# Mutating a nanobody against the regulatory protein ArsR

The target, ArsR from Gammaproteobacteria: MSPEKIFRALADETRLRCVVLIQQKGELCVCELTYVLNLAQPKISRHLAILKAANLLQDRREGLWVYYQLHTDLPAWVRQVLQTTVSGVQEVKPFCTDRQNLSLMPNREQIRCTLE

The starting nanobody: EVQLVESGGGLVQPGGSLTLSCAASGSTFNIFIMAWYRQAPGKKRELVAGINFDGGTEYMDSVKGRFTISRDNAKNSVYLQMNSLRAEDTAVYYCAAFAFENRKFRVYWGQGTLVTVSS

This is the structural model for those sequences.
């Protein structure tokens, strides 16, 4: 895992917001990130693909739902960088607003029940 | 706001094939799932197949291996390829789009297209 690749992948506000939210929640799908960030789904999907290609994220599929989480094989120093980043930005806009919107998000069961 | 227009329904013999199309227009950039539902007379509307625009798909058990949902992003369209059709597939088929617009969850429906499977 190249350090330069990792920092390049994190050097974007949208990608950083995604990583901070995923670190805080554990895993999130694209629709949840669309809700929280209030950005177009194609933009978010493109940024998640960049983070996955850098081995910062991994995904899992559960039917229609694709969930993203931090890659389980992250080196300890990378995990520490991310943890410190979350702590450092948690009261900074737009990250604090993102955290608030995450707490107001409709729960996943309501969205799944609407589909079924 | 999103408008959905279905096409491709019709009469087909058992074992035959049809392709349903759903064209989305309007504010399509916030759609995260498109799906096909069907409703036979006297029956509850049921999910047939869905596609998450991040790659996930889902099918009801009775259509797995026979139906395929696909998406063409350039045309803002979703397709349902229906093969090996059976009489129990007879229904009105509806396209639905699921979106977040200004953090409001919205579901949009098409008008429906009739599929009749009969000898």

The site spans helical target residues (including V30, C31, T34, Y35, Q41, S45, I111 and T114), strand residues (R61, W65, V66, Y68) and loop residues such as L64 and L115. All three binder CDR loops reach it.

None of these binders has been made or assayed, and both structures and outcomes are computed. Numbering runs sequentially along each chain, without an antibody scheme. Mutations are always in the binder, and each design builds on the running best, initially the starting nanobody.

## Design 1

Problem: Is predicted binding enhanced by F53→T, D54→N, F98→Y and N102→Q? In CDR2, D54 hydrogen-bonds to target S45 and Y68; in CDR3, F98 rests against target T114 and L115. The other two are peripheral.

Solution: No, it is diminished. No reliable pose emerges, so contacts cannot explain the loss.

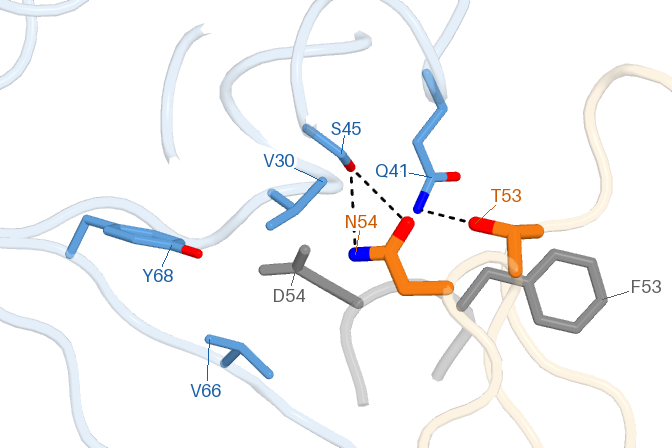
D54→N and F53→T near target Q41, S45 and Y68, with old side chains gray, new ones orange and target residues blue. Only one of the repeated predictions is pictured each time, with dashes for its possible hydrogen bonds; the text counts only contacts that most of the models share.

## Design 2

Problem: Assume I31→N, F53→L and F98→V are introduced. Binder I31 and F53 graze target Q41, while F98 covers target T114 and L115. Is binding predicted to drop?

Solution: Yes, a drop is predicted. The binder's placement is too uncertain to show why.

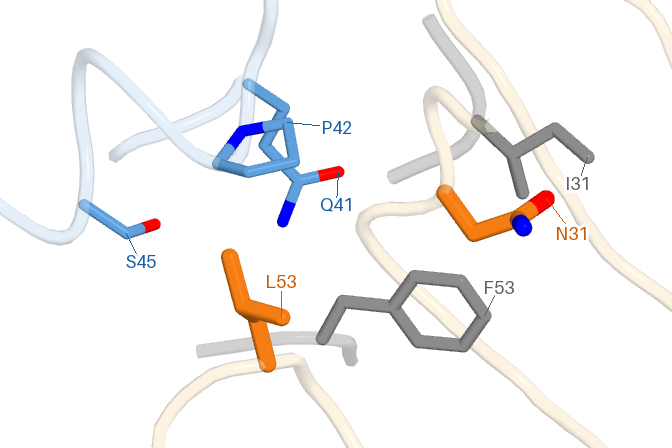
F53→L and I31→N near target Q41, P42 and S45.

## Design 3

Problem: Can a variant with N52→L, F53→R, G56→L and T57→M, all in CDR2, out-bind the running best? Binder N52 hydrogen-bonds to the target's L64 backbone; the others make only glancing contact.

Solution: No, it is predicted to fall far short. There is no dependable pose, but leucine's side chain cannot supply that hydrogen bond, which may contribute.

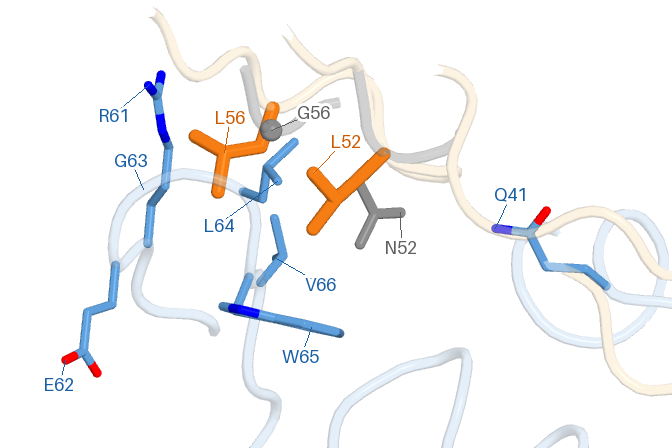
N52→L and G56→L laid onto the earlier pose, near target R61, L64 and V66.

## Design 4

Problem: Might F29→M, F98→L, N102→M and F105→L make binding poorer? In CDR1, F29 meets target A40 and the Q41 backbone. Binder F98 and F105 share target T114, and N102 skims target N38.

Solution: No; computed binding is similar, and the running best stays. Binder M29 reaches target P42, L98 meets target W65 and L115, and L105 finds target I111. These nonpolar contacts may offset those lost, suggesting that positions 98 and 105 need no ring.

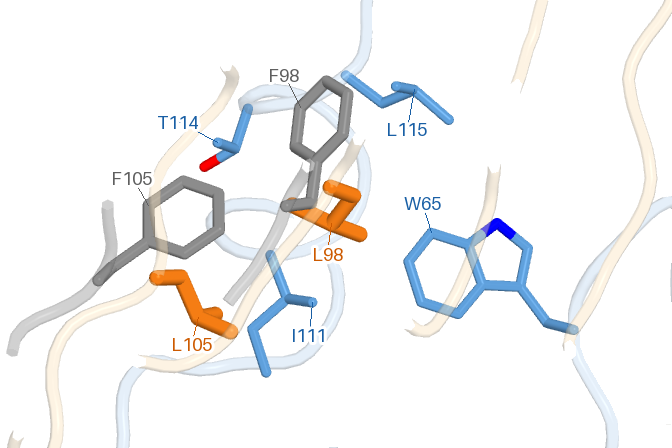
F98→L and F105→L near target W65, I111, T114 and L115.

## Design 5

Problem: Is binding preserved with F29→D, F53→Y, G56→Y and R106→G? Binder F29 lies against target A40, F53 grazes target Q41, G56 skims target R61 and V66, and R106 has no lasting contact.

Solution: Predicted binding is preserved and improved, making this the running best. Binder Y53 settles against target Q41, P42 and S45, and Y56 against target R61 and V66. Binder D29 keeps the backbone bond to target Q41, though D54 loses its bond to target S45. The tyrosines plausibly help by covering more surface, but neither is tested alone.

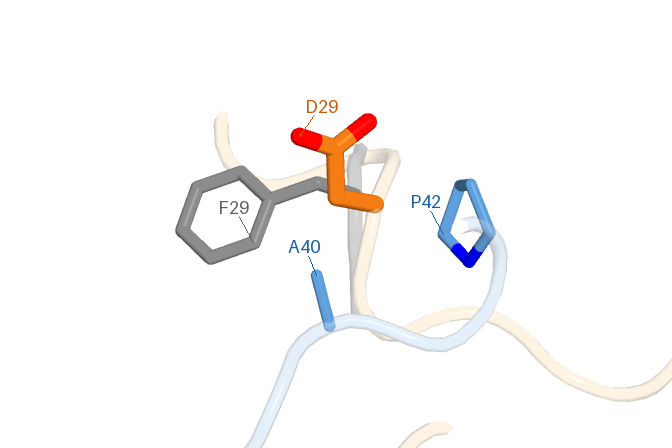
F29→D beside target A40 and P42.

## Design 6

Problem: Do F32→S, Y53→M, F98→T and R103→T enhance binding? In CDR1, F32 contacts target C31, W65 and I111; in CDR3, R103 hydrogen-bonds to the target backbone at Y35 and V36. Binder Y53 and F98 cover target Q41 and L115, respectively.

Solution: No, predicted binding is greatly diminished. Removing three rings and a hydrogen-bond donor may cost too much, though no trustworthy pose confirms this.

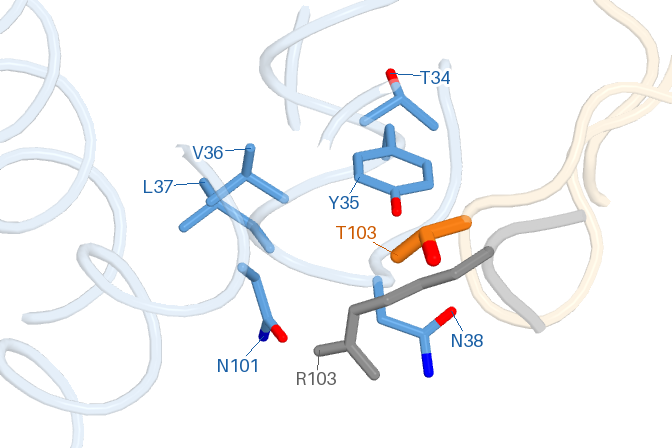
R103→T laid onto the earlier pose, near target Y35, V36 and N38.

## Design 7

Problem: Assume D29→V, I33→G and F105→N are introduced. Binder D29 touches target A40 and P42, I33 sits among target L64, W65 and L115, and F105 meets target I111 and T114. Is binding predicted to drop?

Solution: Yes, it is predicted to drop steeply. The pose is unresolved, but glycine and asparagine probably cover these nonpolar patches poorly.

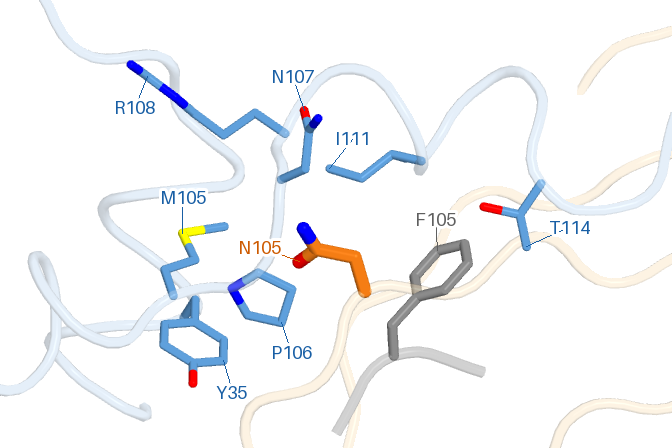
F105→N near target M105, I111 and T114.

## Design 8

Problem: Can the N30→Y, Y53→I, E58→R and R103→E variant out-bind the running best? Binder N30 grazes target A40, Y53 covers target Q41, E58 meets target G63 and L64, and R103 bonds to the target backbone.

Solution: No, modelled binding falls far short, with no credible pose. One possible cause is that glutamate cannot donate hydrogen bonds to backbone carbonyls as arginine does.

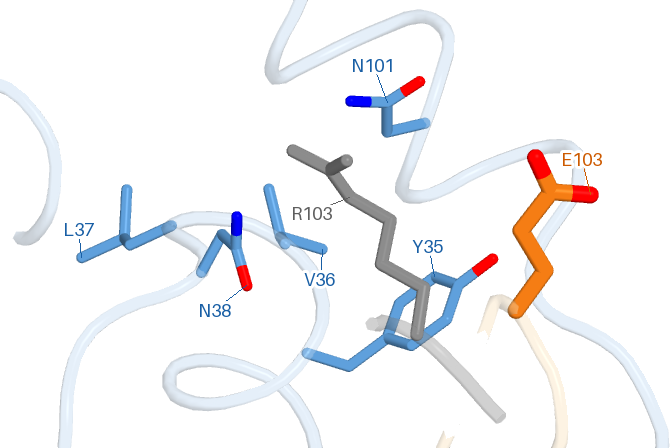
R103→E near target Y35, V36 and N38.

## Design 9

Problem: Might D29→F, I51→L and Y56→T weaken binding? Binder D29 contacts target A40 through P42, I51 brushes target L64, and Y56 lies across target R61 and V66.

Solution: Yes, much poorer binding is expected. Threonine may lack the reach to cover those strand residues, although without a reliable pose this is conjecture.

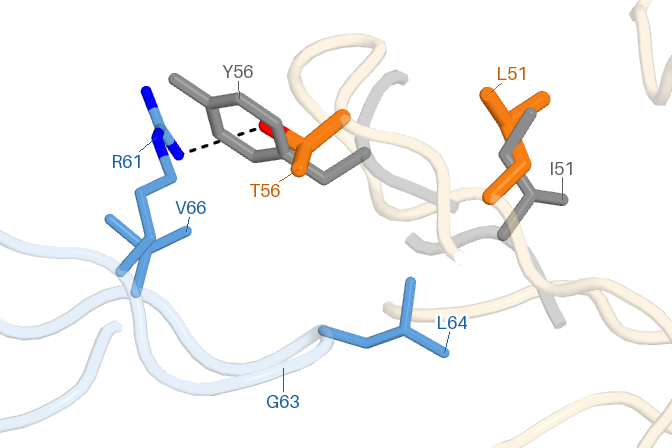
Y56→T and I51→L near target R61, L64 and V66.

## Design 10

Problem: Is binding preserved with F32→L, I33→L and G50→P? Binder F32 and I33 both meet target W65 and its nonpolar neighbors; G50 hardly reaches target L64.

Solution: No, predicted binding is reduced. Binder P50 gains packing against target L64 and L115, but L32 loses target W65 and I111, and L33 loses target L64. Shape seems to matter here as well as hydrophobicity.

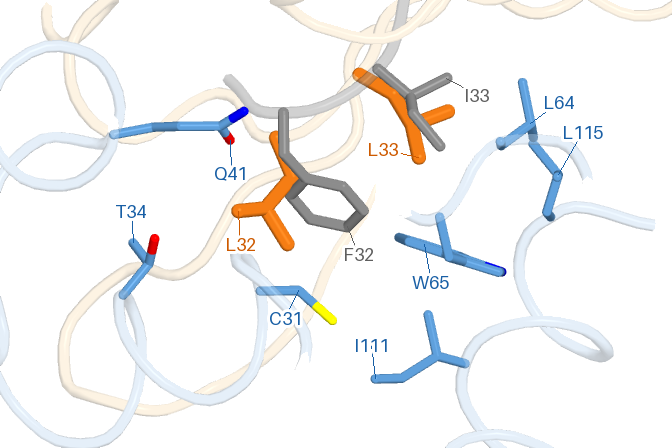
F32→L and I33→L near target C31, L64 and W65.

## Design 11

Problem: Is binding enhanced by Y53→F, F98→V, E101→D and N102→G? Binder Y53 covers target Q41, P42 and S45, and F98 covers target T114 and L115. The other two make little or no contact.

Solution: No, predicted binding is essentially unaltered, and the running best stays. The pose shifts: binder F53 lacks the contact with target S45, while V98 meets target W65 and L115. Gains and losses may cancel.

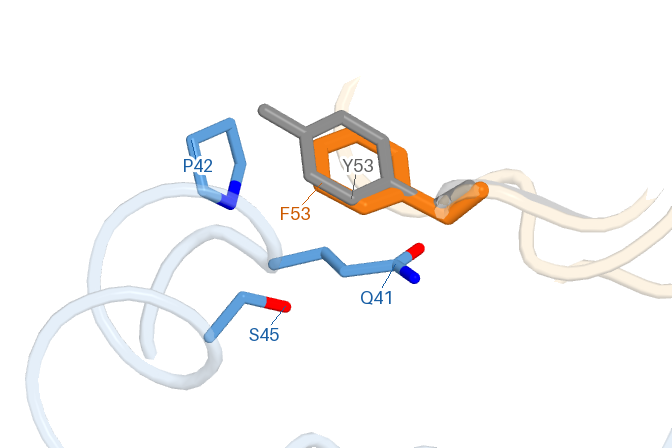
Y53→F beside target Q41, P42 and S45.

## Design 12

Problem: Assume E58→K, F98→I and F100→L are introduced. Binder E58 touches target G63 and L64, F98 touches target T114 and L115, and F100 touches target C31, Y35 and I111. Is binding predicted to drop?

Solution: No, it is predicted to rise, and this becomes the running best. Binder I98 fits against target W65 and L115, L100 meets target T34 and Y35, and K58 stays on target L64. Binder N30 takes over from D29 in bonding to the target's Q41 backbone. Smaller CDR3 side chains may let CDR1 seat better, though the charge reversal could also contribute.

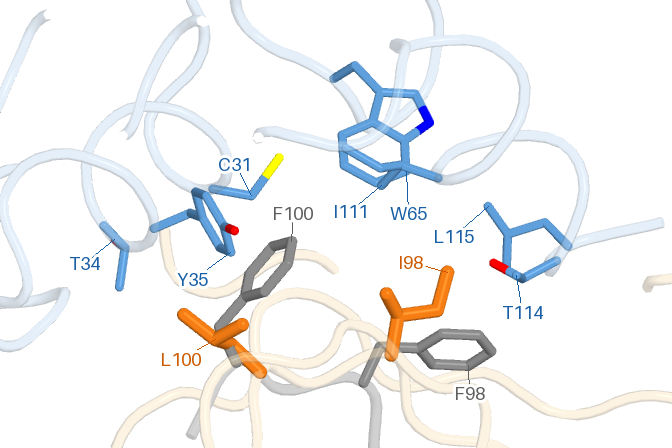
F100→L and F98→I near target T34, Y35, W65 and L115.

## Design 13

Problem: Can the F32→L, I33→G, Y56→L and F105→L variant out-bind the running best? Binder F32 and F105 share target C31, I33 meets target L64 and W65, and Y56 covers target R61 and V66.

Solution: No, it falls far short in the prediction. No firm pose results; shrinking several packing residues together, especially to glycine, may leave gaps.

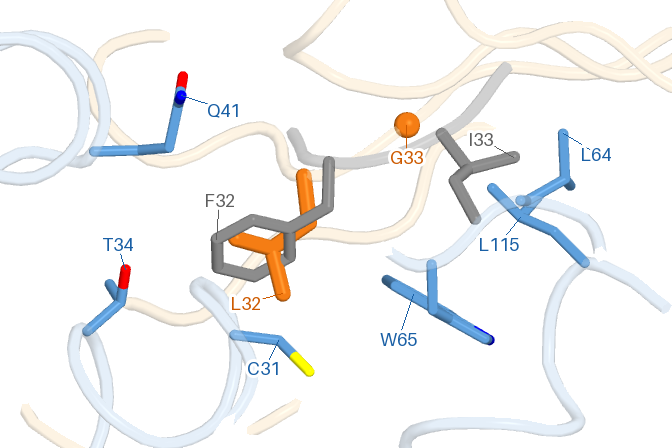
F32→L and I33→G near target C31, L64 and W65.

## Design 14

Problem: Might I51→L, Y56→R and K58→E give poorer binding? Binder Y56 rests on target R61 and V66, while K58 and, faintly, I51 touch target L64.

Solution: Yes, far poorer binding is expected. Binder R56 forms a salt bridge with target D59 but sits close to the target's positive K52 and R61. Repulsion may outweigh the bridge, though the other mutations could share the blame.

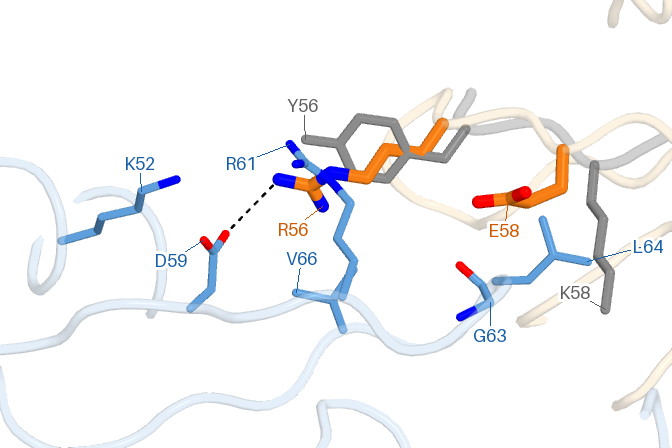
Y56→R and K58→E near target K52, D59, R61 and L64.

## Design 15

Problem: Is binding preserved with F32→Y, I33→M and L100→N? Binder F32 meets target C31, T34 and Q41, I33 meets target L64 and W65, and L100 meets target T34 and Y35.

Solution: No, computed binding is sharply reduced. Binder N100 hydrogen-bonds to target T34, but binder Y32 and N30 no longer pack there; M33 keeps its partners. The new bonds may not repay the cost of stripping water from polar groups.

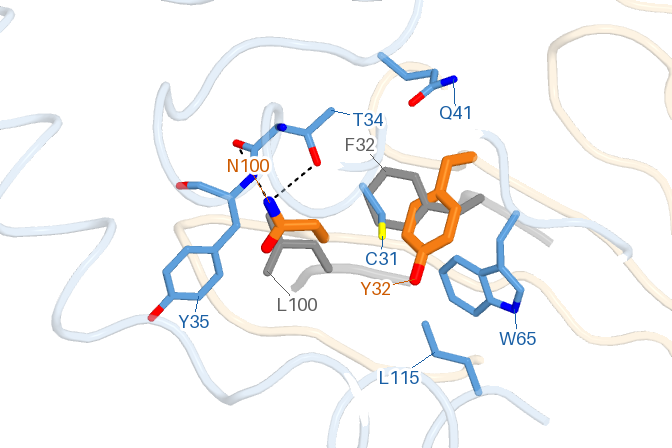
F32→Y and L100→N near target C31, T34 and Y35.

## Design 16

Problem: Do I51→V, N52→L and L100→R enhance binding? Binder I51 skims target L64, N52 bonds to that residue's backbone, and L100 leans on target T34 and Y35.

Solution: No, predicted binding is greatly diminished. With the pose uncertain, a lost hydrogen bond and a charge at a packing position are only suspects.

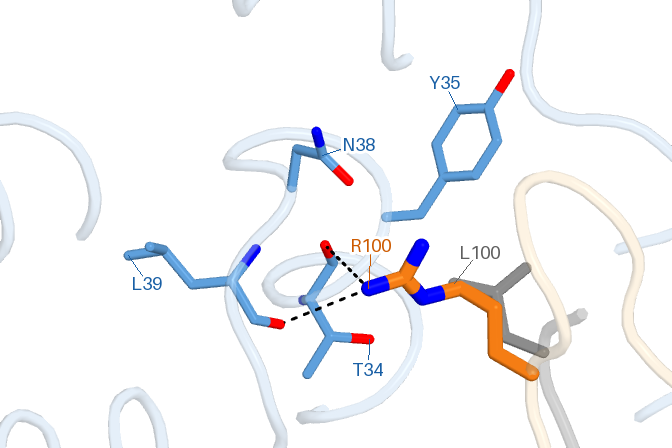
L100→R near target T34, Y35 and N38.

## Design 17

Problem: Assume D54→L, E101→V and F105→L are introduced. Binder D54 now only grazes target S45, E101 has no stable partner, and F105 contacts target C31, Y35, P106 and I111. Is binding predicted to drop?

Solution: No, it is predicted to rise, giving a new running best. Binder L54 meets target V66, while L105 nestles against target C31, M105 and I111 and bonds through its backbone to target N107. Binder V101 has no steady contact. Trading an underused charge for nonpolar packing may help, as may the fit at binder position 105.

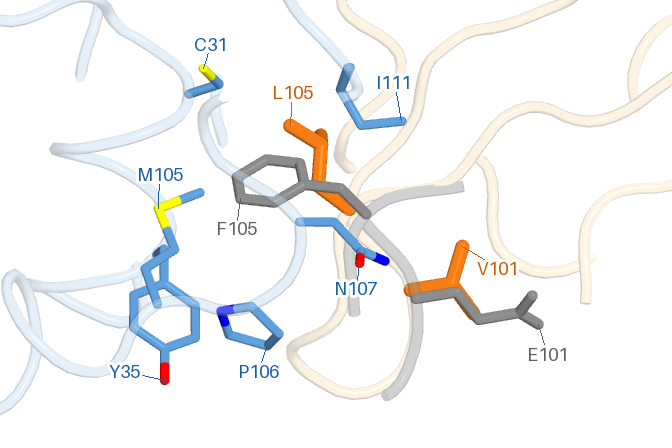
F105→L and E101→V with target C31, M105, N107 and I111.

## Design 18

Problem: Can the F32→S, K58→D and L105→Q variant out-bind the running best? Binder F32 covers target V30, C31, T34 and Q41, K58 touches target L64, and L105 engages target C31, M105, N107 and I111.

Solution: No, it is predicted to fall short. Binder D58 still touches target L64, but S32 merely brushes target Q41 and Q105 retains only target I111. Lost hydrophobic packing is the likely cause.

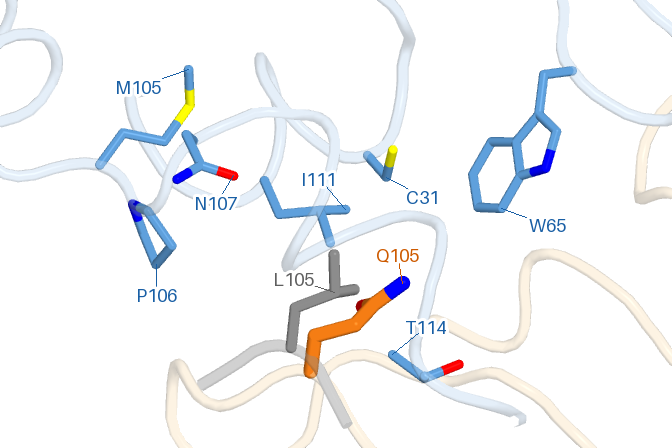
L105→Q near target C31, M105, N107 and I111.

## What this target wants

The overall best is design 17, which also carries the mutations of designs 5 and 12. It is predicted to bind far better than the start, with moderate confidence in its modelled interface.

Its sequence: EVQLVESGGGLVQPGGSLTLSCAASGSTDNIFIMAWYRQAPGKKRELVAGINYLGYTKYMDSVKGRFTISRDNAKNSVYLQMNSLRAEDTAVYYCAAIALVNRKLGVYWGQGTLVTVSS

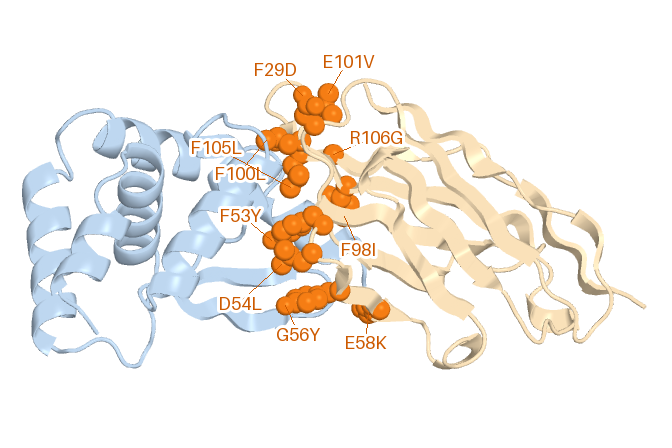
The final complex, with the target pale blue, the binder pale orange and side chains that differ from the start as orange spheres.

Because mutations come in groups, preferences at single positions are inferences. In CDR1, the predictions favor keeping F32 against the target helix around C31, and I33 against target L64, W65 and L115. Every design replacing either fares worse.

In CDR2, they favor N52 bonding to the target's L64 backbone, an aromatic ring at 53 beside target Q41, leucine at 54 against target V66, and tyrosine at 56 across target R61 and V66.

In CDR3, they favor aliphatic side chains: I98 on target W65 and L115, L100 on target T34 and Y35, and L105 on target C31, M105 and I111. Binder R103 adds hydrogen bonds to target N38 and the Y35 backbone.

The predictions disfavor binders with glycine at 33, leucine at 52, a positive charge at 56, polar side chains at 32, 100 or 105, or the loss of R103.